The target is a helix-turn-helix domain protein from Bacillota.

Here is its sequence: MNDMLGFGKFITGKRKSLGMTLRGMASELGIAPAYLSDIEKGRRYPPDMDKLKQMAEILKLTEDEKHTMFDLAGEGKNTIAPDLPDYIMSSKKVRVALRKAREVATEEDWEEFVKKLDNRGDKD

And here is the 68-residue minibinder we start from: SLRKVEEIRRKIEGIAPPELVQDIVDYLITQVGQPNIPEVLDIIRDIMEDQPEEPVQRVLRIVNRILQ

A model of the two together, with the target as the first chain:
């Protein structure tokens, strides 16, 4: 099983759960049905971020499901999830934090940090 | 060859809906030369995933026979 197949299976599963045919989804994406079949079967790399956003809308993904799809897309291309690079590039403080965390952070540290962010709520 | 694609079109027009026939033909045109027959059949099955099994098997047999 190759790294691209995880993404493909996720797409197939979500599409079928909505009762969408391969042909119908390909039409909404503006791509050939054979091209979508290649993606679903792991014969072709996951698409770029613009197509991924379209897929998320068409498949009515929750935020958590969308993050799962992005993680799988990154795995299929053997790289970081495609929604993260711009954020990381935008902030030196984020990069400093990641470098420090790589050396010394425990899993408990990350769990506590996520809880802190969850508790912060929506702020300006 | 394109001759084989046109022969396939003629033989499946009465078996599958016109829009599926067109999608199958459009795909087959891209495969002229050295088709990977198992992959071709798998993609056609995906295109026809909403169809009953009997018409699907008829289409697959026709395509397989003509592309051999």
């Amino acid at each position: 099983m190759n790294d691209m197949l995880g993404f493909g299976k996720f797409i197939t599963g979500k599409r079928k759960s909505l009762g969408m045919t391969l042909r119908g989804m390909a039409s909404e994406l503006g791509i050939a049905p054979a091209y979508l079949s290649d993606i679903e079967k792991g014969r072709r790399y996951p698409p770029d971020m613009d197509k991924l956003k379209q897929m998320a809308e068409i498949l009515k993904l929750t935020e958590d499901e969308k993050h799962t799809m992005f993680d799988l897309a990154g795995e299929g291309k053997n790289t970081i999830a495609p929604d993260l690079p711009d954020y990381i590039m935008s902030s030196k403080k984020v990069r400093v934090a990641l470098r420090k965390a790589r050396e010394v952070a425990t899993e408990e540290d990350w769990e506590e940090f996520v809880k802190k962010l969850d508790n912060r709520g929506d702020k300006d | 060859s394109l001759r084989k694609v046109e022969e396939i079109r003629r033989k499946i027009e009465g078996i599958a809906p016109p829009e599926l026939v067109q999608d199958i033909v459009d795909y087959l045109i891209t495969q002229v030369g050295q088709p990977n027959i198992p992959e071709v059949l798998d993609i056609i099955r995906d295109i026809m995933e909403d169809q009953p099994e009997e018409p699907v098997q008829r289409v697959l047999r026709i395509v397989n026979r003509i592309l051999q």

All the structures and outcomes that follow are computed predictions, and none has been tested by experiment.

We begin with R to K at position 45 of the binder, and predicted affinity stays about the same. This position is on helix 3, and neither arginine nor lysine keeps up any contact with the target from there. The starting sequence remains our working design, the one each mutant is built from and compared with.

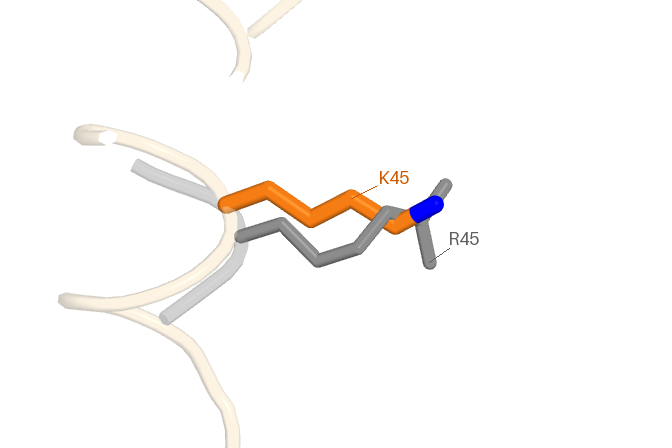
R to K at binder position 45, with the old side chain gray and the new one orange; target residues, blue in these close-ups, are too distant to appear here. Only one of the repeated predictions is pictured each time, with dashes for its possible hydrogen bonds; the text goes by what most predictions agree on, which may be fewer bonds.

Now take E to F at position 49. Predicted binding is weaker. The glutamate, in a binder loop, forms a salt bridge with the target's R15, rests against its T21 and L22, and hydrogen bonds to the backbone of L22. Phenylalanine has neither the charge nor the oxygens for that polar work, which probably explains the loss, though this mutant cannot be placed reliably on the target.

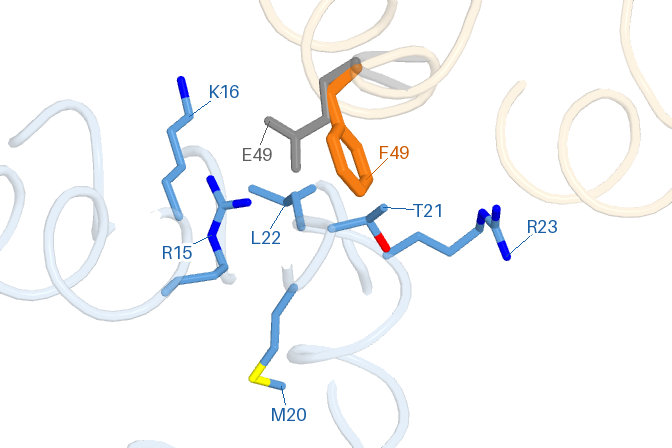
E to F at binder position 49, overlaid on the working design's pose, with target R15, K16 and M20 through R23.

With E to G at position 49, predicted affinity falls. Glycine leaves no side chain to reach the target's R15 or the L22 backbone, and it may also loosen the loop. How this mutant sits on the target is uncertain.

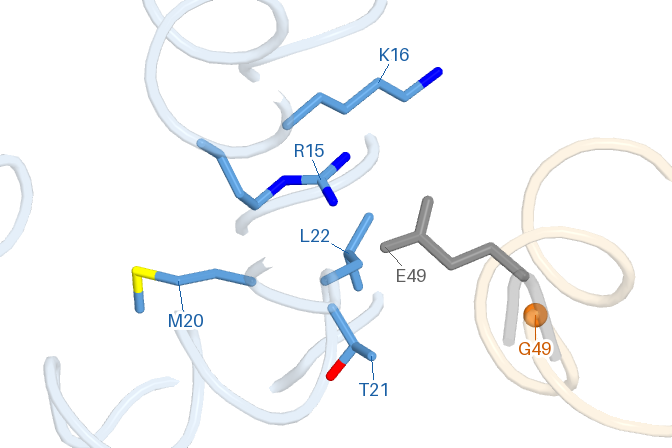
E to G at binder position 49, beside target R15, K16, T21 and L22.

Changing E to R at position 49 gives a predicted loss. There is no dependable model of the new contacts, but arginine would bring a positive charge toward the target's R15, where glutamate offers a negative one. Being long and polar is apparently not enough.

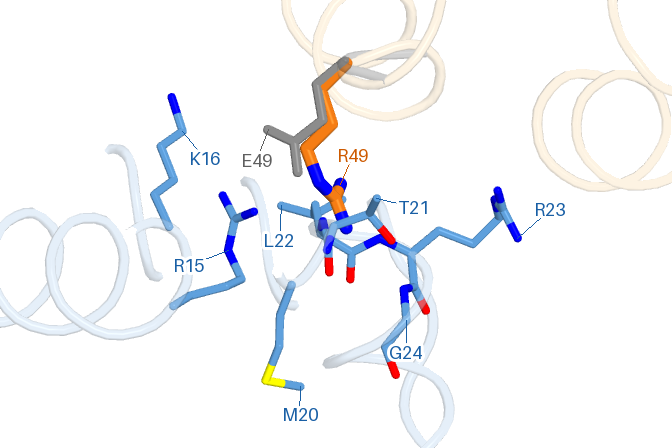
E to R at binder position 49, overlaid on the working design's pose, with target R15, K16 and M20 through G24.

Over on helix 3, D to G at position 46 is predicted to be damaging. The aspartate lies against the target's S37, hydrogen bonds to it, and makes a salt bridge with the target's K41. The mutant's placement is unclear, but glycine gives up that side chain and also tends to destabilize helices, so either effect could contribute.

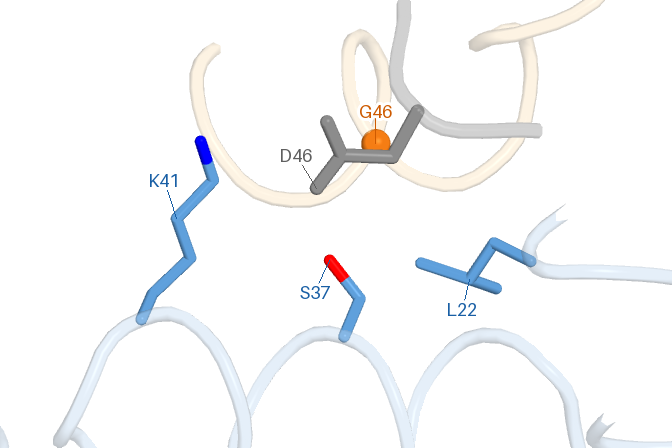
D to G at binder position 46, with target L22, S37 and K41.

What about E to R at position 39? It is predicted to be tolerated, with no real gain. This helix 3 glutamate touches the target's R43 and forms a salt bridge with it, but also lies near the target's negative D38. Arginine reverses the arrangement, pairing with D38 while sitting close to the positive R43. The binder's D42 also loses its salt bridge to the target's K41. Attraction and repulsion seem simply to trade places, and we keep the working design.

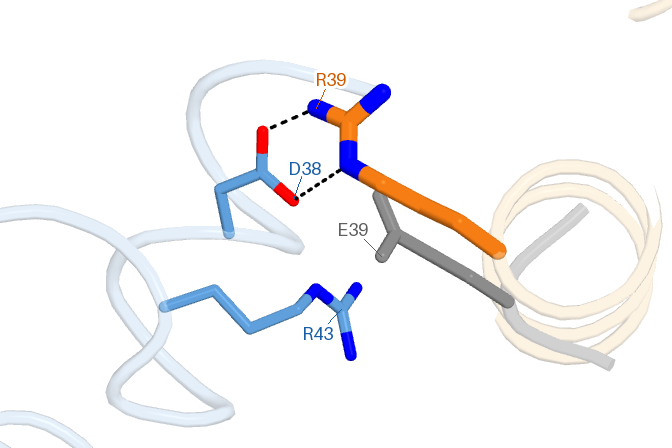
E to R at binder position 39, with target D38 and R43.

For D to K at position 50, predicted affinity is lower. The loop aspartate leans on the target's T21 and forms a salt bridge with its R23. Lysine would plausibly turn that attraction into repulsion, although the modelled complex is too uncertain to show it.

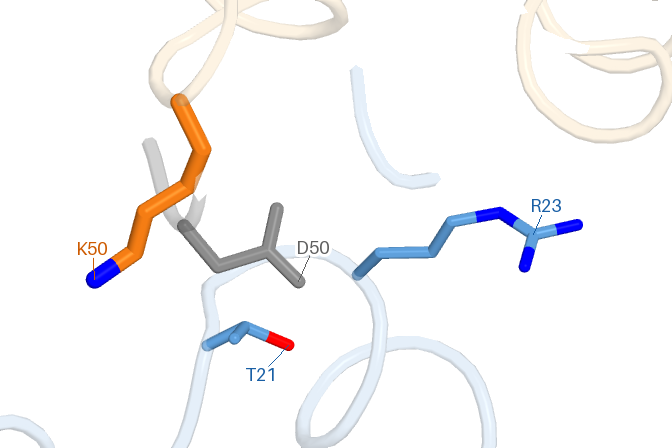
D to K at binder position 50, near target T21 and R23.

We return to position 49 with E to T, and predicted binding is weaker. Threonine can hydrogen bond, but it is short and neutral, so it cannot replace the salt bridge to the target's R15 and may fall short of the L22 backbone. Its actual contacts are unresolved.

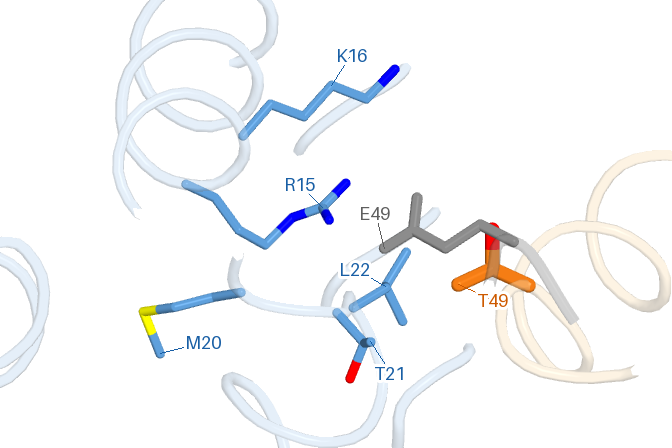
E to T at binder position 49, beside target R15, K16, T21 and L22.

Next comes E to Q at position 49, and predicted affinity falls. This comparison is instructive because glutamine keeps nearly the shape of glutamate and can still accept a hydrogen bond. Even so, the mutant finds no convincing fit. That points to the negative charge, and its pairing with the target's R15, as what matters here.

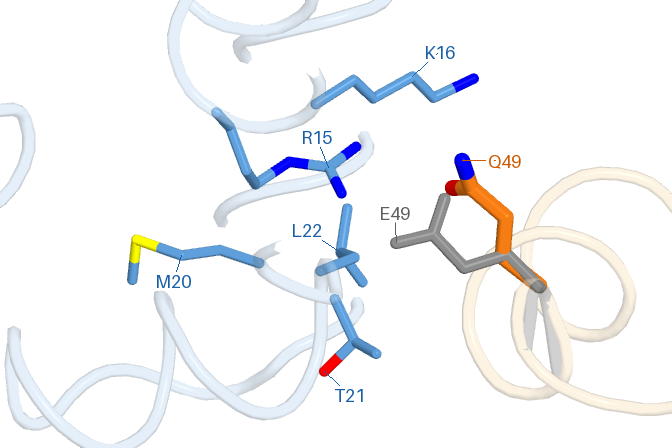
E to Q at binder position 49, overlaid on the working design's pose, with target R15, K16, T21 and L22.

The mutation E to K at position 49 is predicted to be damaging. We cannot read contacts from this uncertain complex, but lysine would face the target's R15 with a like charge. Aromatic, tiny, neutral polar and positive replacements all fare worse than glutamate, and what they share is the absence of its carboxylate.

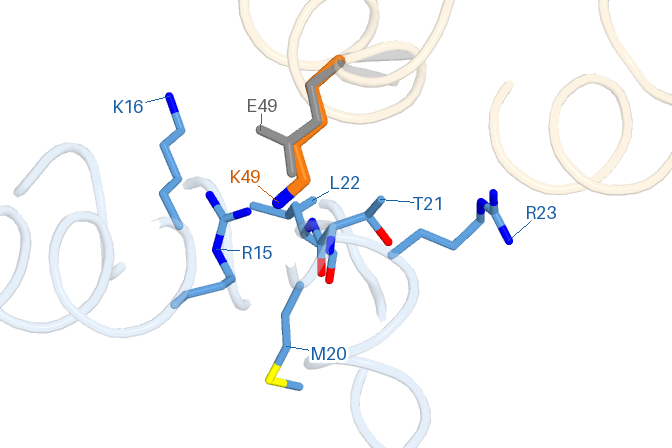
E to K at binder position 49, overlaid on the working design's pose, with target R15, K16 and M20 through R23.

On helix 2, consider L to V at position 20. Predicted affinity rises sharply. Leucine lies against the target's R23, and the smaller valine does the same. The contacts that change are elsewhere: the binder's E49 gains a salt bridge with the target's K16 and no longer nestles against L22. Perhaps the shorter side chain lets the binder settle a little differently, but the contacts at position 20 do not by themselves explain so large a gain. This mutant becomes the working design.

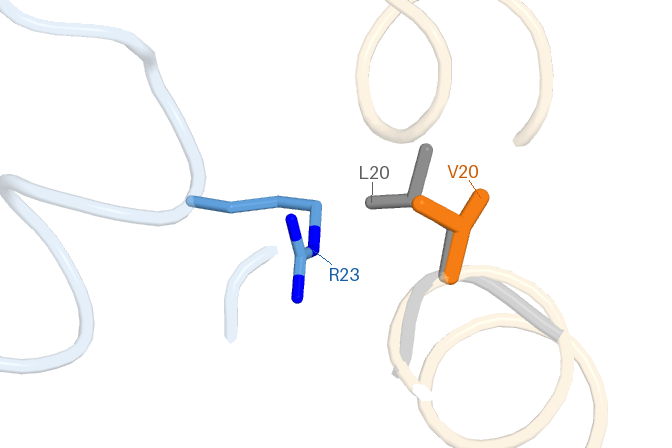
L to V at binder position 20, with target R23.

With V20 in place, we look at D to E at position 46. The result is a large predicted loss. The charge is unchanged and the side chain is only one methylene group longer, yet the binder no longer has a well-defined position on the target. Aspartate's hydrogen bond to the target's S37 and salt bridge to K41 probably depend on its short reach. We keep D46.

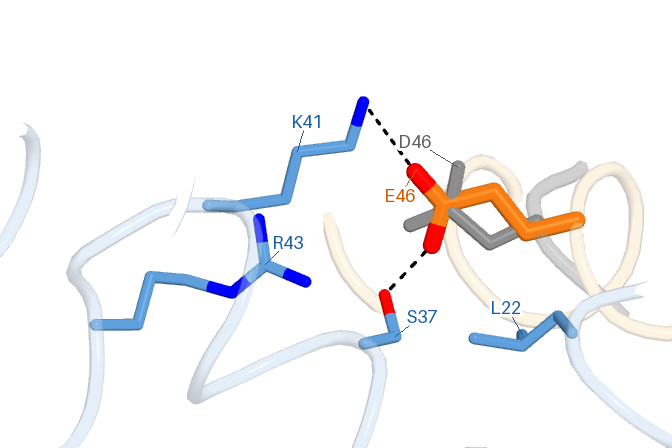
D to E at binder position 46, among target L22, S37, K41 and R43.

Now try E to V at position 39. Predicted binding is stronger. In the current working design, the glutamate touches the target's R43 without forming a salt bridge, and it is still close to the negative D38. Valine keeps the contact with R43 and removes that like-charge pairing. This fits the arginine mutant too: either charge meets a repelling neighbour here, which a neutral side chain presumably escapes. V39 joins V20 in the working design.

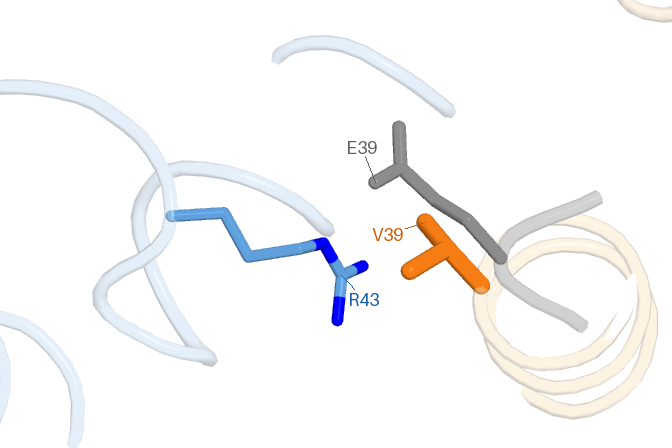
E to V at binder position 39, with target R43.

When we change D to L at position 46, predicted affinity is far lower. The aspartate now fits against the target's L22 as well as S37, and retains its hydrogen bond to S37 and salt bridge to K41. Leucine might suit the nonpolar L22, but it can supply neither polar interaction, and the mutant yields no trustworthy arrangement. Together with glycine and glutamate, this suggests that both size and charge count, so D46 stays.

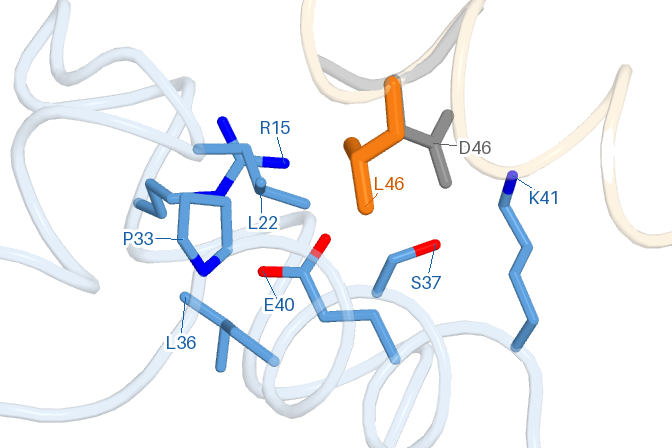
D to L at binder position 46, overlaid on the working design's pose, with target residues including L22, S37 and K41.

A turn back along helix 3, I to T at position 43 is predicted to be advantageous. Isoleucine makes nonpolar contact with the target's A34 and also lies against the target's R43. Threonine keeps the A34 contact and forms a hydrogen bond with that arginine. Its methyl and hydroxyl groups seem well matched to a spot that is part nonpolar and part polar. We carry T43 forward.

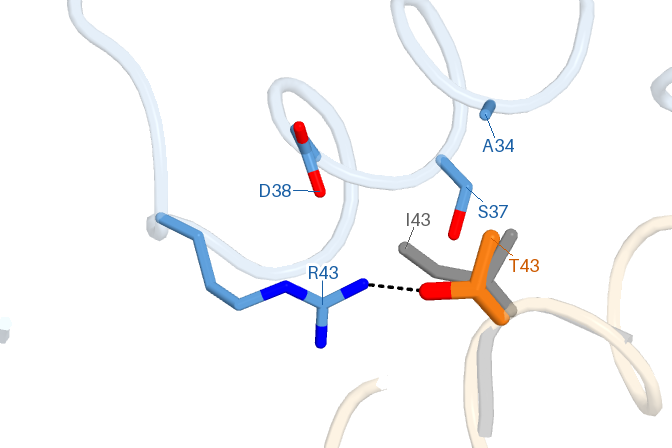
I to T at binder position 43, with target A34, S37, D38 and R43.

In helix 4, P to A at position 55 leaves predicted affinity essentially unchanged. Neither residue has a lasting contact with the target, which is consistent with that result. The working design keeps its proline.

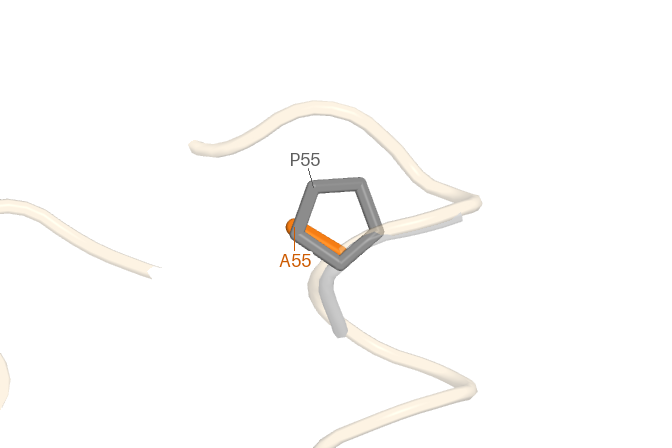
P to A at binder position 55, with no target residue near enough to be drawn.

The best design overall, then, combines L to V at position 20, E to V at position 39 and I to T at position 43. Its predicted binding is far stronger than that of the start, and its interface is modelled with confidence.

Here is its sequence: SLRKVEEIRRKIEGIAPPEVVQDIVDYLITQVGQPNIPVVLDTIRDIMEDQPEEPVQRVLRIVNRILQ

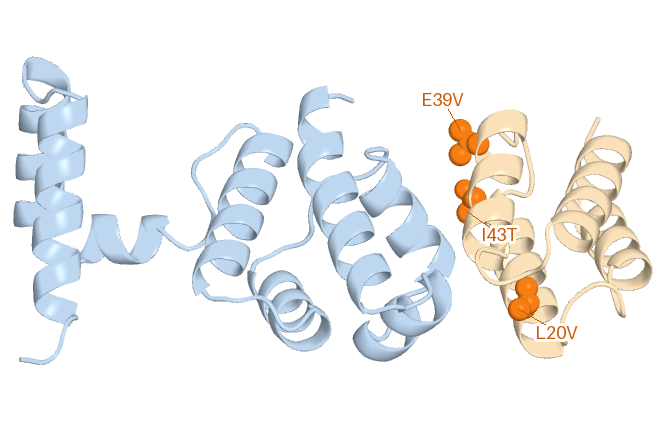
The whole final complex, with the target pale blue, the binder pale orange and the mutated side chains V20, V39 and T43 as orange spheres.

So what does this target want from a binder? The predictions favor precisely placed acidic side chains facing its basic residues. Position 46 calls for aspartate, to meet the target's S37 and K41, and position 49 for glutamate, to reach its R15, K16 and L22 backbone. D50, against the target's T21, is preferred over lysine. The binder's D23 pairs with the target's R23, and its D42 with K41 and R43, while its Y27 and I47 rest against the target's A34 and R23, respectively, though no mutant tests these positions.

Around those charges, the predictions favor compact, neutral residues: valine at 20 against the target's R23, valine at 39 against its R43, and threonine at 43, touching A34 while hydrogen bonding to R43. The mutations away from the interface, at 45 and 55, make little difference. What the predictions advise against is a charge of either sign at 39, a positive charge at 50, and replacing D46 or E49, even with a close chemical relative.